Designing a nanobody against pseudoazurin

The target is pseudoazurin from Roseitalea: MVFEPDFLRIEPGDTVKFIATDPAHNAESILEMIPEGAETFKGKINEEIEVTFDVEGLYGIKCLPHYAMGMVMTVAVGDVTEVPQNYLEGRIPPRARERFETQLSNL

The starting binder is a 117-residue nanobody: QVQLQESGGGLVEAGGSLRLSCLGSGLFDSLLVVGWFRQAPGKEREFVASINLSGSETNYADSVKGRFTISRDNAKNTVYLQMSSLKPEDTAVYYCAGFDEDADEVWGQGTQVTVSS

Co-folded model of the target and the binder:
């Protein structure tokens, strides 16, 4: 159970479409894992959503029902090369933390 | 407004079977996903299984695949977890949780499962 792709680098102003190819999933931002000043988003279950990312930085994204099994994604907006201090300090399920760490190796 | 109540927990010998029930009150059909989660003492809560409204999509943690089966009976407002080939490692409080269209969540109070060797 994963996002495909689970890591994406884009430019500020780019739009990402989160497509519900299988039932029972959503895409939403993790509040502690977005850049300062960025807007949060929370898609409904089974909803296709489009999100425009205007603020540079790293965005952690989860599927809420499947977060504990590691259904997470990272979007890097702009020329991000470093993980912010405290980025992974929130309450993150162990499988999701492993997935994020792998995703962040792509910076 | 939905409330969930788990039942069916208890003490069982290793190798045994147990069926957990998650009974919903209110608008149970508003829960597009229902899942089972468990938490052993001193450990973080972990995902066990999930099922969507129609039952067409089921998911299992690797640790329970082939031993546990999730099912849903919307006429009875109930989701089940059939547990077979139980191991002492399955000892935990089992919670059911539901997720509505807006991806808001509701949790039951939990039921204790203890697997003795």

The site is mostly loops. The target offers a stretch from Asp22 to Asn26, another carrying Lys42, Lys44 and Ile45, and a largely hydrophobic patch from Leu64 to Met69 that runs into a helix. The nanobody meets it with all three of its binding loops, CDR1 to CDR3, and part of its framework. Numbering is sequential along each chain and follows no antibody scheme.

All structures and binding effects here are computed, not measured. Each step makes one or two swaps in the baseline, the best binder so far.

Step 1, F99Y, is predicted to render the binder more potent at binding the target. In CDR3, Phe99 rests on target Leu64 and Pro65, and tyrosine keeps both contacts. The contacts do not explain what the added hydroxyl contributes. Tyr99 enters the baseline.

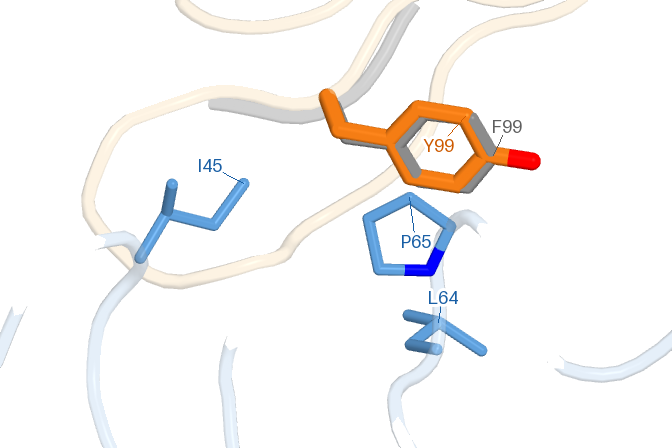
F99Y beside target Ile45, Leu64 and Pro65, with the old side chain gray, the new one orange and target residues blue. Here and below, any dashes link polar atoms that lie close in one sampled model; the text counts only contacts that most of the models share.

Step 2 tries E105Y, and the predicted verdict is a large loss. Glu105 of CDR3 only grazes target Leu64, and the tyrosine variant cannot be placed reliably on the target. The ring may be too bulky here, but that is a guess. Glu105 stays.

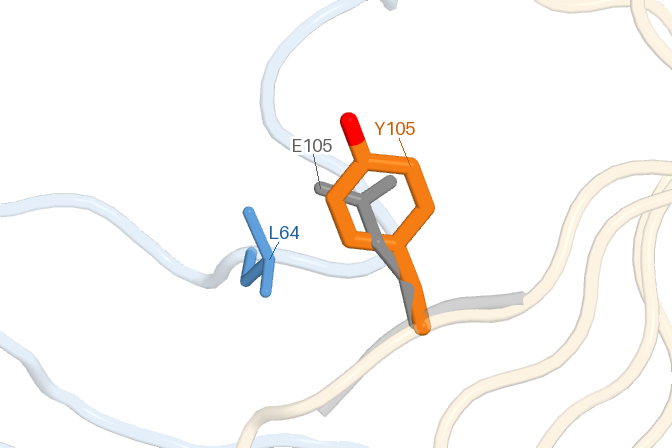
E105Y near target Leu64, with the variant laid onto the earlier design's pose.

In step 3, modelled binding after N59F and A103H is worse than the baseline's. Asn59 in CDR2 lies against target Met69, while Ala103 in CDR3 makes a backbone hydrogen bond to target Lys42. The new contacts are uncertain, and neither swap can be blamed alone. Both are dropped.

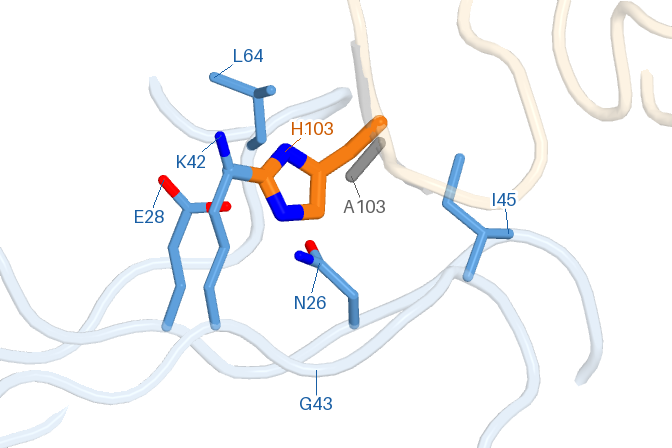
A103H with target residues including Asn26, Glu28, Lys42 and Ile45.

For step 4's L32T variant, we'd expect weaker binding than the baseline's. Leu32 in CDR1 makes a hydrophobic contact with target Ile45. Threonine is shorter and more polar, so it may cover that side chain less well, though the variant's placement is unsure. Leucine stays.

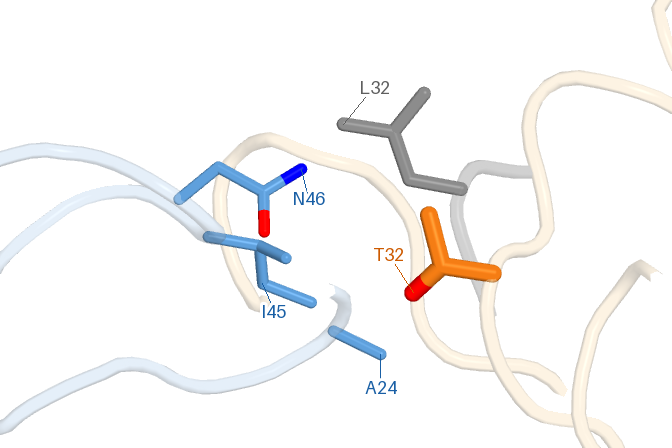
L32T with target Ala24, Ile45 and Asn46.

Step 5 is V33A, which, put simply, is predicted to make the binder stick less tightly. Val33 of CDR1 sits against target Ala24 and Ile45. No dependable arrangement emerges for alanine, but removing two methyl groups plausibly leaves a gap. Valine stays.

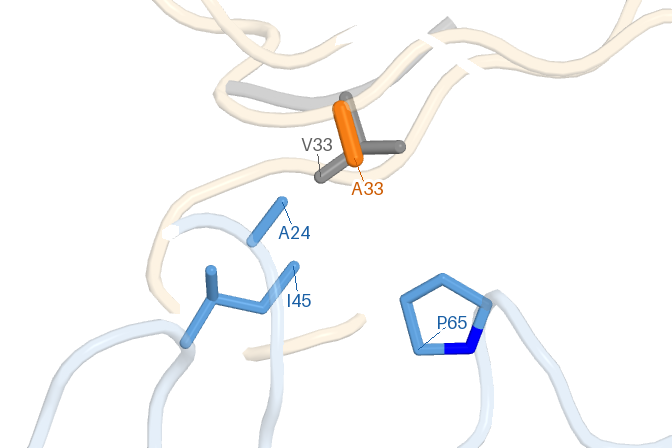
V33A with target Ala24, Ile45 and Pro65.

In step 6, computed binding strength for L32I seems lower than the baseline's. The modelled complex is too uncertain to show whether the contact with target Ile45 survives. Isoleucine matches leucine in size and greasiness but, like threonine, branches next to the backbone, suggesting that shape matters here. The swap is dropped.

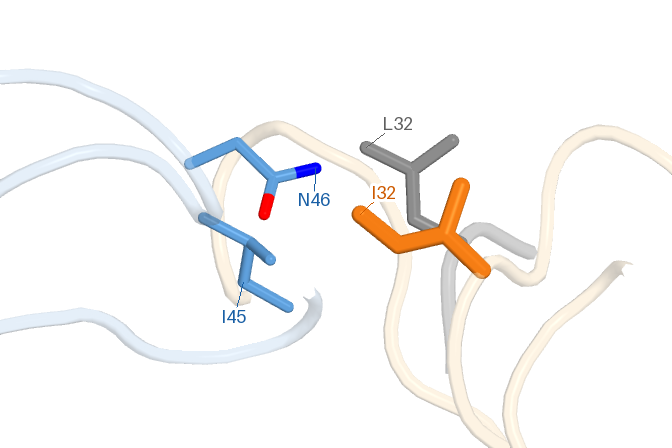
L32I beside target Ile45 and Asn46.

Step 7 pairs L32R with D100L and is predicted to render the binder far less potent. Binder Leu32 leans on target Ile45, which Asp100 of CDR3 just brushes. Arginine may put an unwelcome charge on this hydrophobic spot, but with two swaps and no trustworthy geometry the cause stays open. Neither is kept.

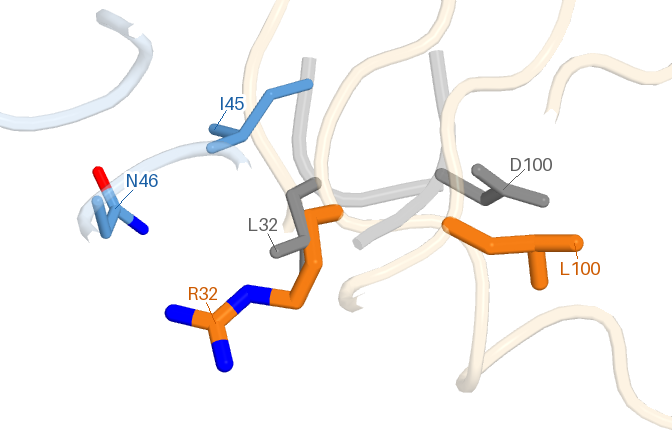
L32R and D100L with target Ile45 and Asn46.

Step 8 tries N52Q with E105D, and the computed verdict is a large loss. Asn52 in CDR2 skims target Pro23 and Ala24, as binder Glu105 does target Leu64. Each swap keeps its functional group and changes the length by one carbon, yet the binder's position becomes uncertain. Such light contacts do not explain the loss. The baseline stands.

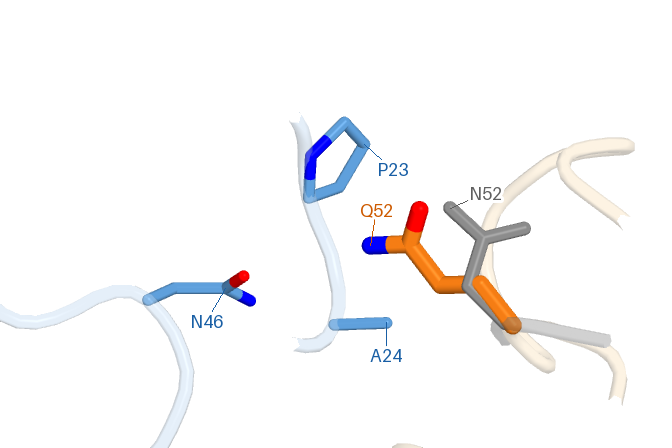
N52Q with target Pro23, Ala24 and Asn46.

In step 9, predicted binding after S56D and A103G is far worse than the baseline's. Ser56 in CDR2 hardly reaches target Pro23, and binder Ala103 bonds through its backbone to target Lys42. Aspartate might be repelled by target Asp22, or glycine might loosen CDR3, but there is no reliable structure to consult. Both are discarded.

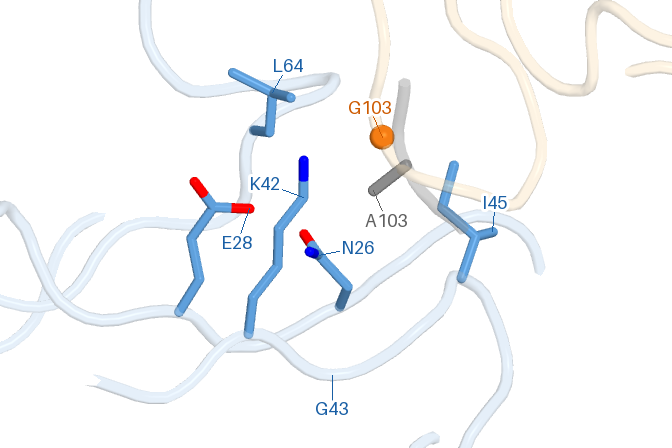
A103G with target residues including Lys42, Gly43, Ile45 and Leu64.

For step 10's N59Y variant, we'd expect stronger binding than the baseline's. Where the CDR2 asparagine touches target Met69, tyrosine lies against target Met1, His25 and His66 and hydrogen-bonds to His25 and the backbone of Pro23. A ring with a polar tip appears to suit this partly polar surface. Phenylalanine lacks that tip, although step 3 does not test it alone. Tyr59 is carried forward.

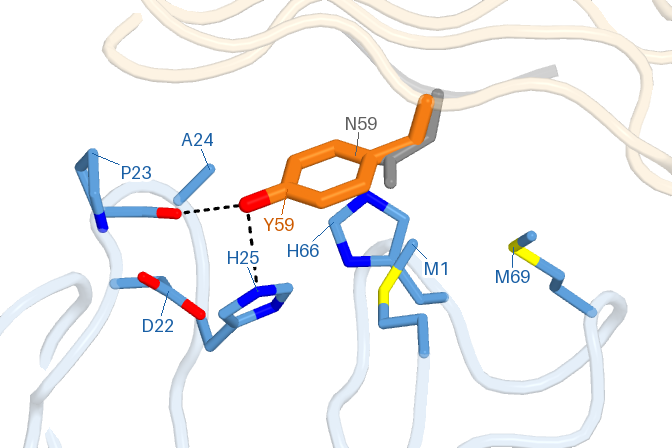
N59Y among target residues including Met1, Pro23, His25, His66 and Met69.

Step 11, E105L, is predicted to make the binder stick much less tightly. Leucine might seem a natural partner for target Leu64, which binder Glu105 scarcely meets, but the variant finds no convincing fit. The glutamate may instead support the shape of CDR3, and it is retained.

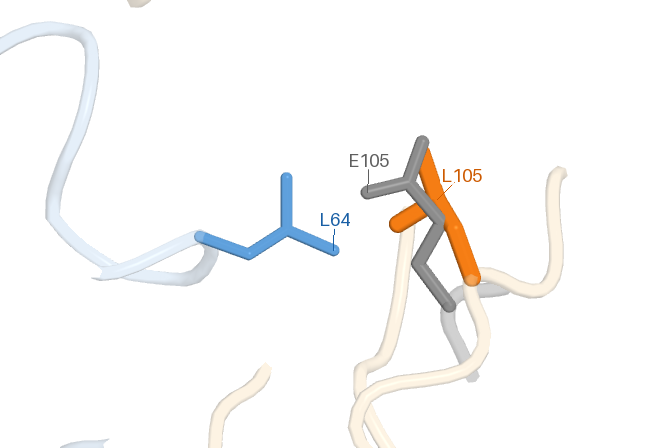
E105L beside target Leu64.

In step 12, modelled binding strength for V33D seems far lower than the baseline's. The new contacts cannot be trusted, but a carboxylate in valine's place against target Ala24 and Ile45 would probably give up water without gaining a charged partner. Val33 remains in the binder.

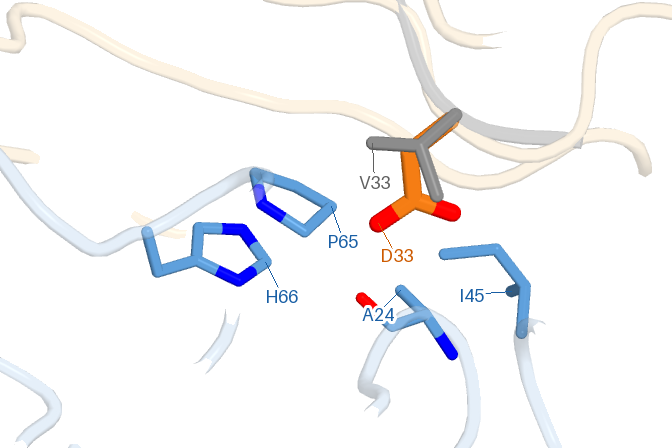
V33D laid onto the earlier design's pose, with target Ala24, Ile45, Pro65 and His66.

Step 13 combines N52F and Y99V, which are expected to render the binder far less potent. Binder Phe52 turns a marginal contact into packing against target Ala24, Pro65 and His66, while Val99 keeps target Leu64 but loses Pro65. The whole binder shifts. Its Ala103 and Glu105 gain packing, but its Phe47 and Ser50 lose target His66, its Val33 loses target Ala24, and its Arg45 nears the like-charged target Arg91. The new contacts seem a poor trade for the old, and neither swap is kept.

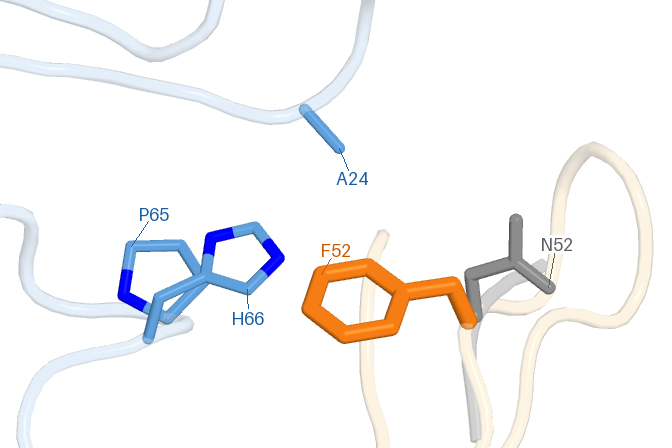
N52F with target Ala24, Pro65 and His66, the old binder laid onto the new pose.

Step 14 tries N52D with E101R, and the predicted verdict is a gain. Binder Asp52 settles more closely on target Pro23. In CDR3, Arg101 keeps the glutamate's packing against target Lys44 and its backbone-to-backbone hydrogen bond with Ile45, and adds a salt bridge to target Glu47. That bridge may outweigh the like charge of Lys44 nearby, though the two swaps' contributions cannot be separated. Both join the baseline.

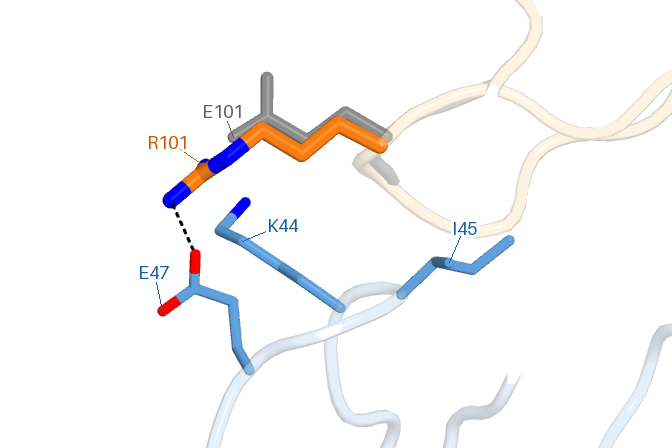
E101R with target Lys44, Ile45 and Glu47.

In step 15, computed binding after L32M is about on par with the baseline's. Methionine still covers target Ile45, although binder Arg101 loses its bridge to target Glu47. Like leucine, methionine is hydrophobic and unbranched next to the backbone, which may be why it is tolerated. The baseline keeps Leu32.

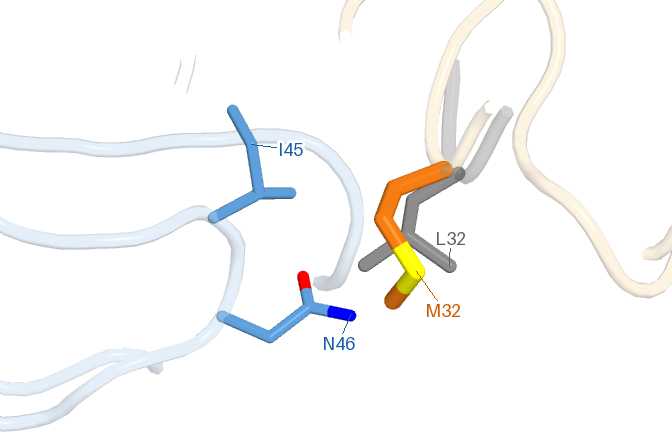
L32M beside target Ile45 and Asn46.

For step 16's D102S variant, we'd expect binding roughly level with the baseline's. Asp102 in CDR3 forms a salt bridge with target Lys44, whereas serine only brushes Lys42 and Lys44. The bridge seems to add little, as is common for ion pairs open to water. The aspartate stays.

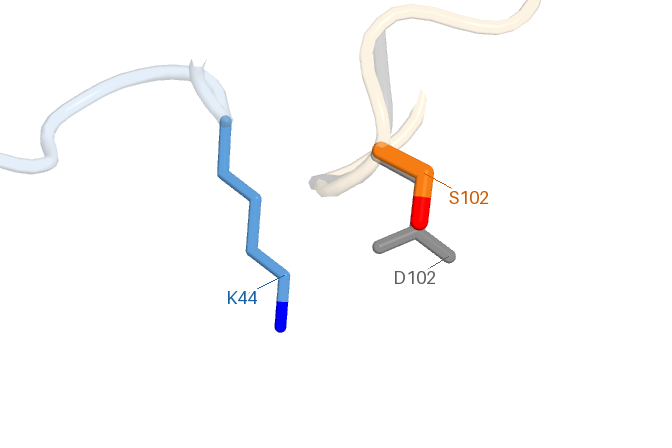
D102S beside target Lys44.

Step 17, E57T, is predicted to make the binder stick more tightly. Glu57 in CDR2 rests on target Pro23 but brings its negative charge close to target Asp22. Threonine keeps the proline contact without the charge, so relief of repulsion is the likely benefit, even though binder Tyr59 loses a contact with target Met69. Thr57 is adopted.

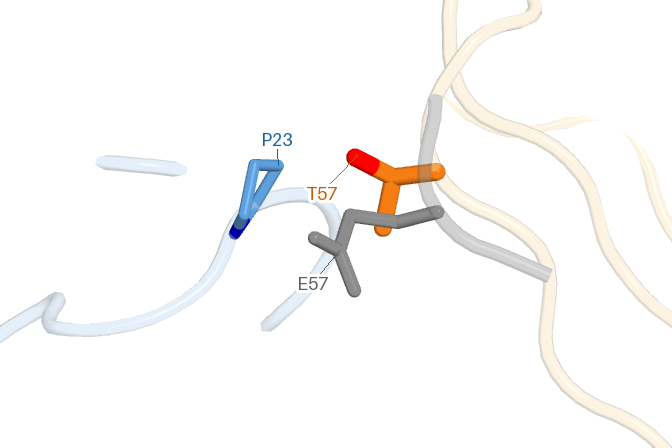
E57T beside target Pro23.

In step 18, predicted binding strength for Y99L seems far lower than the baseline's. Binder Tyr99 spans target Leu64 and Pro65, while leucine reaches only Pro65. Binder Glu105 now meets Leu64, and the bridge from binder Arg101 to target Glu47 disappears. Since valine also covers only half of this patch, a broad aromatic ring appears to fit best. Tyrosine stays.

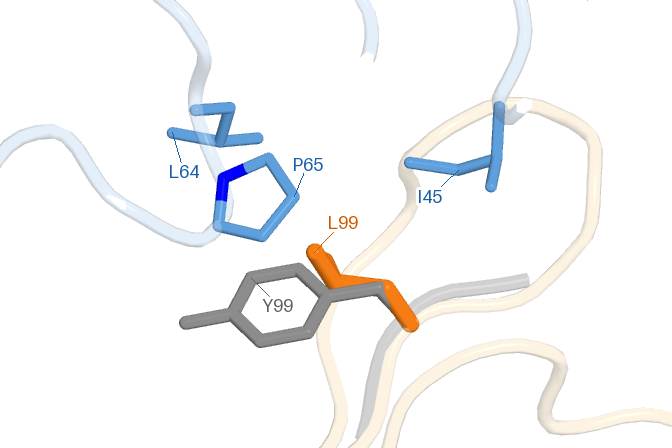
Y99L with target Ile45, Leu64 and Pro65.

The best design comes from step 17, carries N52D, E57T, N59Y, F99Y and E101R, and is predicted to bind far better than the start, with a confidently modelled interface.

Its sequence is: QVQLQESGGGLVEAGGSLRLSCLGSGLFDSLLVVGWFRQAPGKEREFVASIDLSGSTTYYADSVKGRFTISRDNAKNTVYLQMSSLKPEDTAVYYCAGYDRDADEVWGQGTQVTVSS

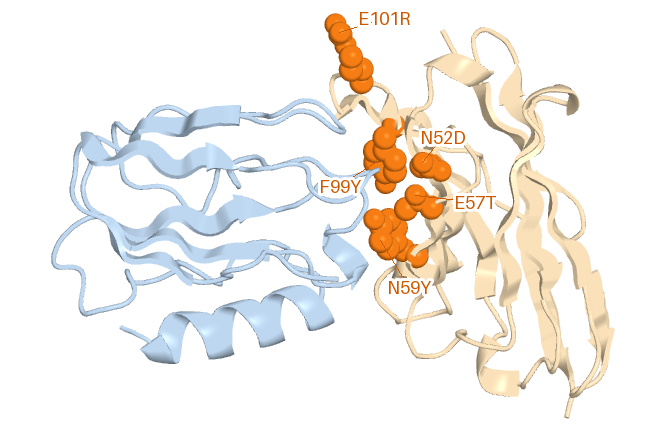
The final complex, with the target pale blue, the binder pale orange and side chains that differ from the start as orange spheres.

For this target, the predictions favor two tyrosines on the binder: Tyr99 across target Leu64 and Pro65, and Tyr59 packing and hydrogen-bonding around target His25. Against target Ile45, they favor leucine or methionine at binder position 32 and valine at 33. Near target Asp22, neutral threonine at binder position 57 is preferred to glutamate. Binder Asp52 and Arg101, which reaches target Glu47, are supported only as a pair.

The modelled interface also uses binder Phe47 on target His66, Ala68 and Met69, binder Ser50 bonding to His66, and salt bridges from binder Glu44 and Asp104 to target Arg91 and Lys42, though no swap tests these. Within the binder, the predictions argue against shrinking or charging position 33, branching next to the backbone at 32, removing the ring at 99, and replacing Glu105, despite how little it touches the target.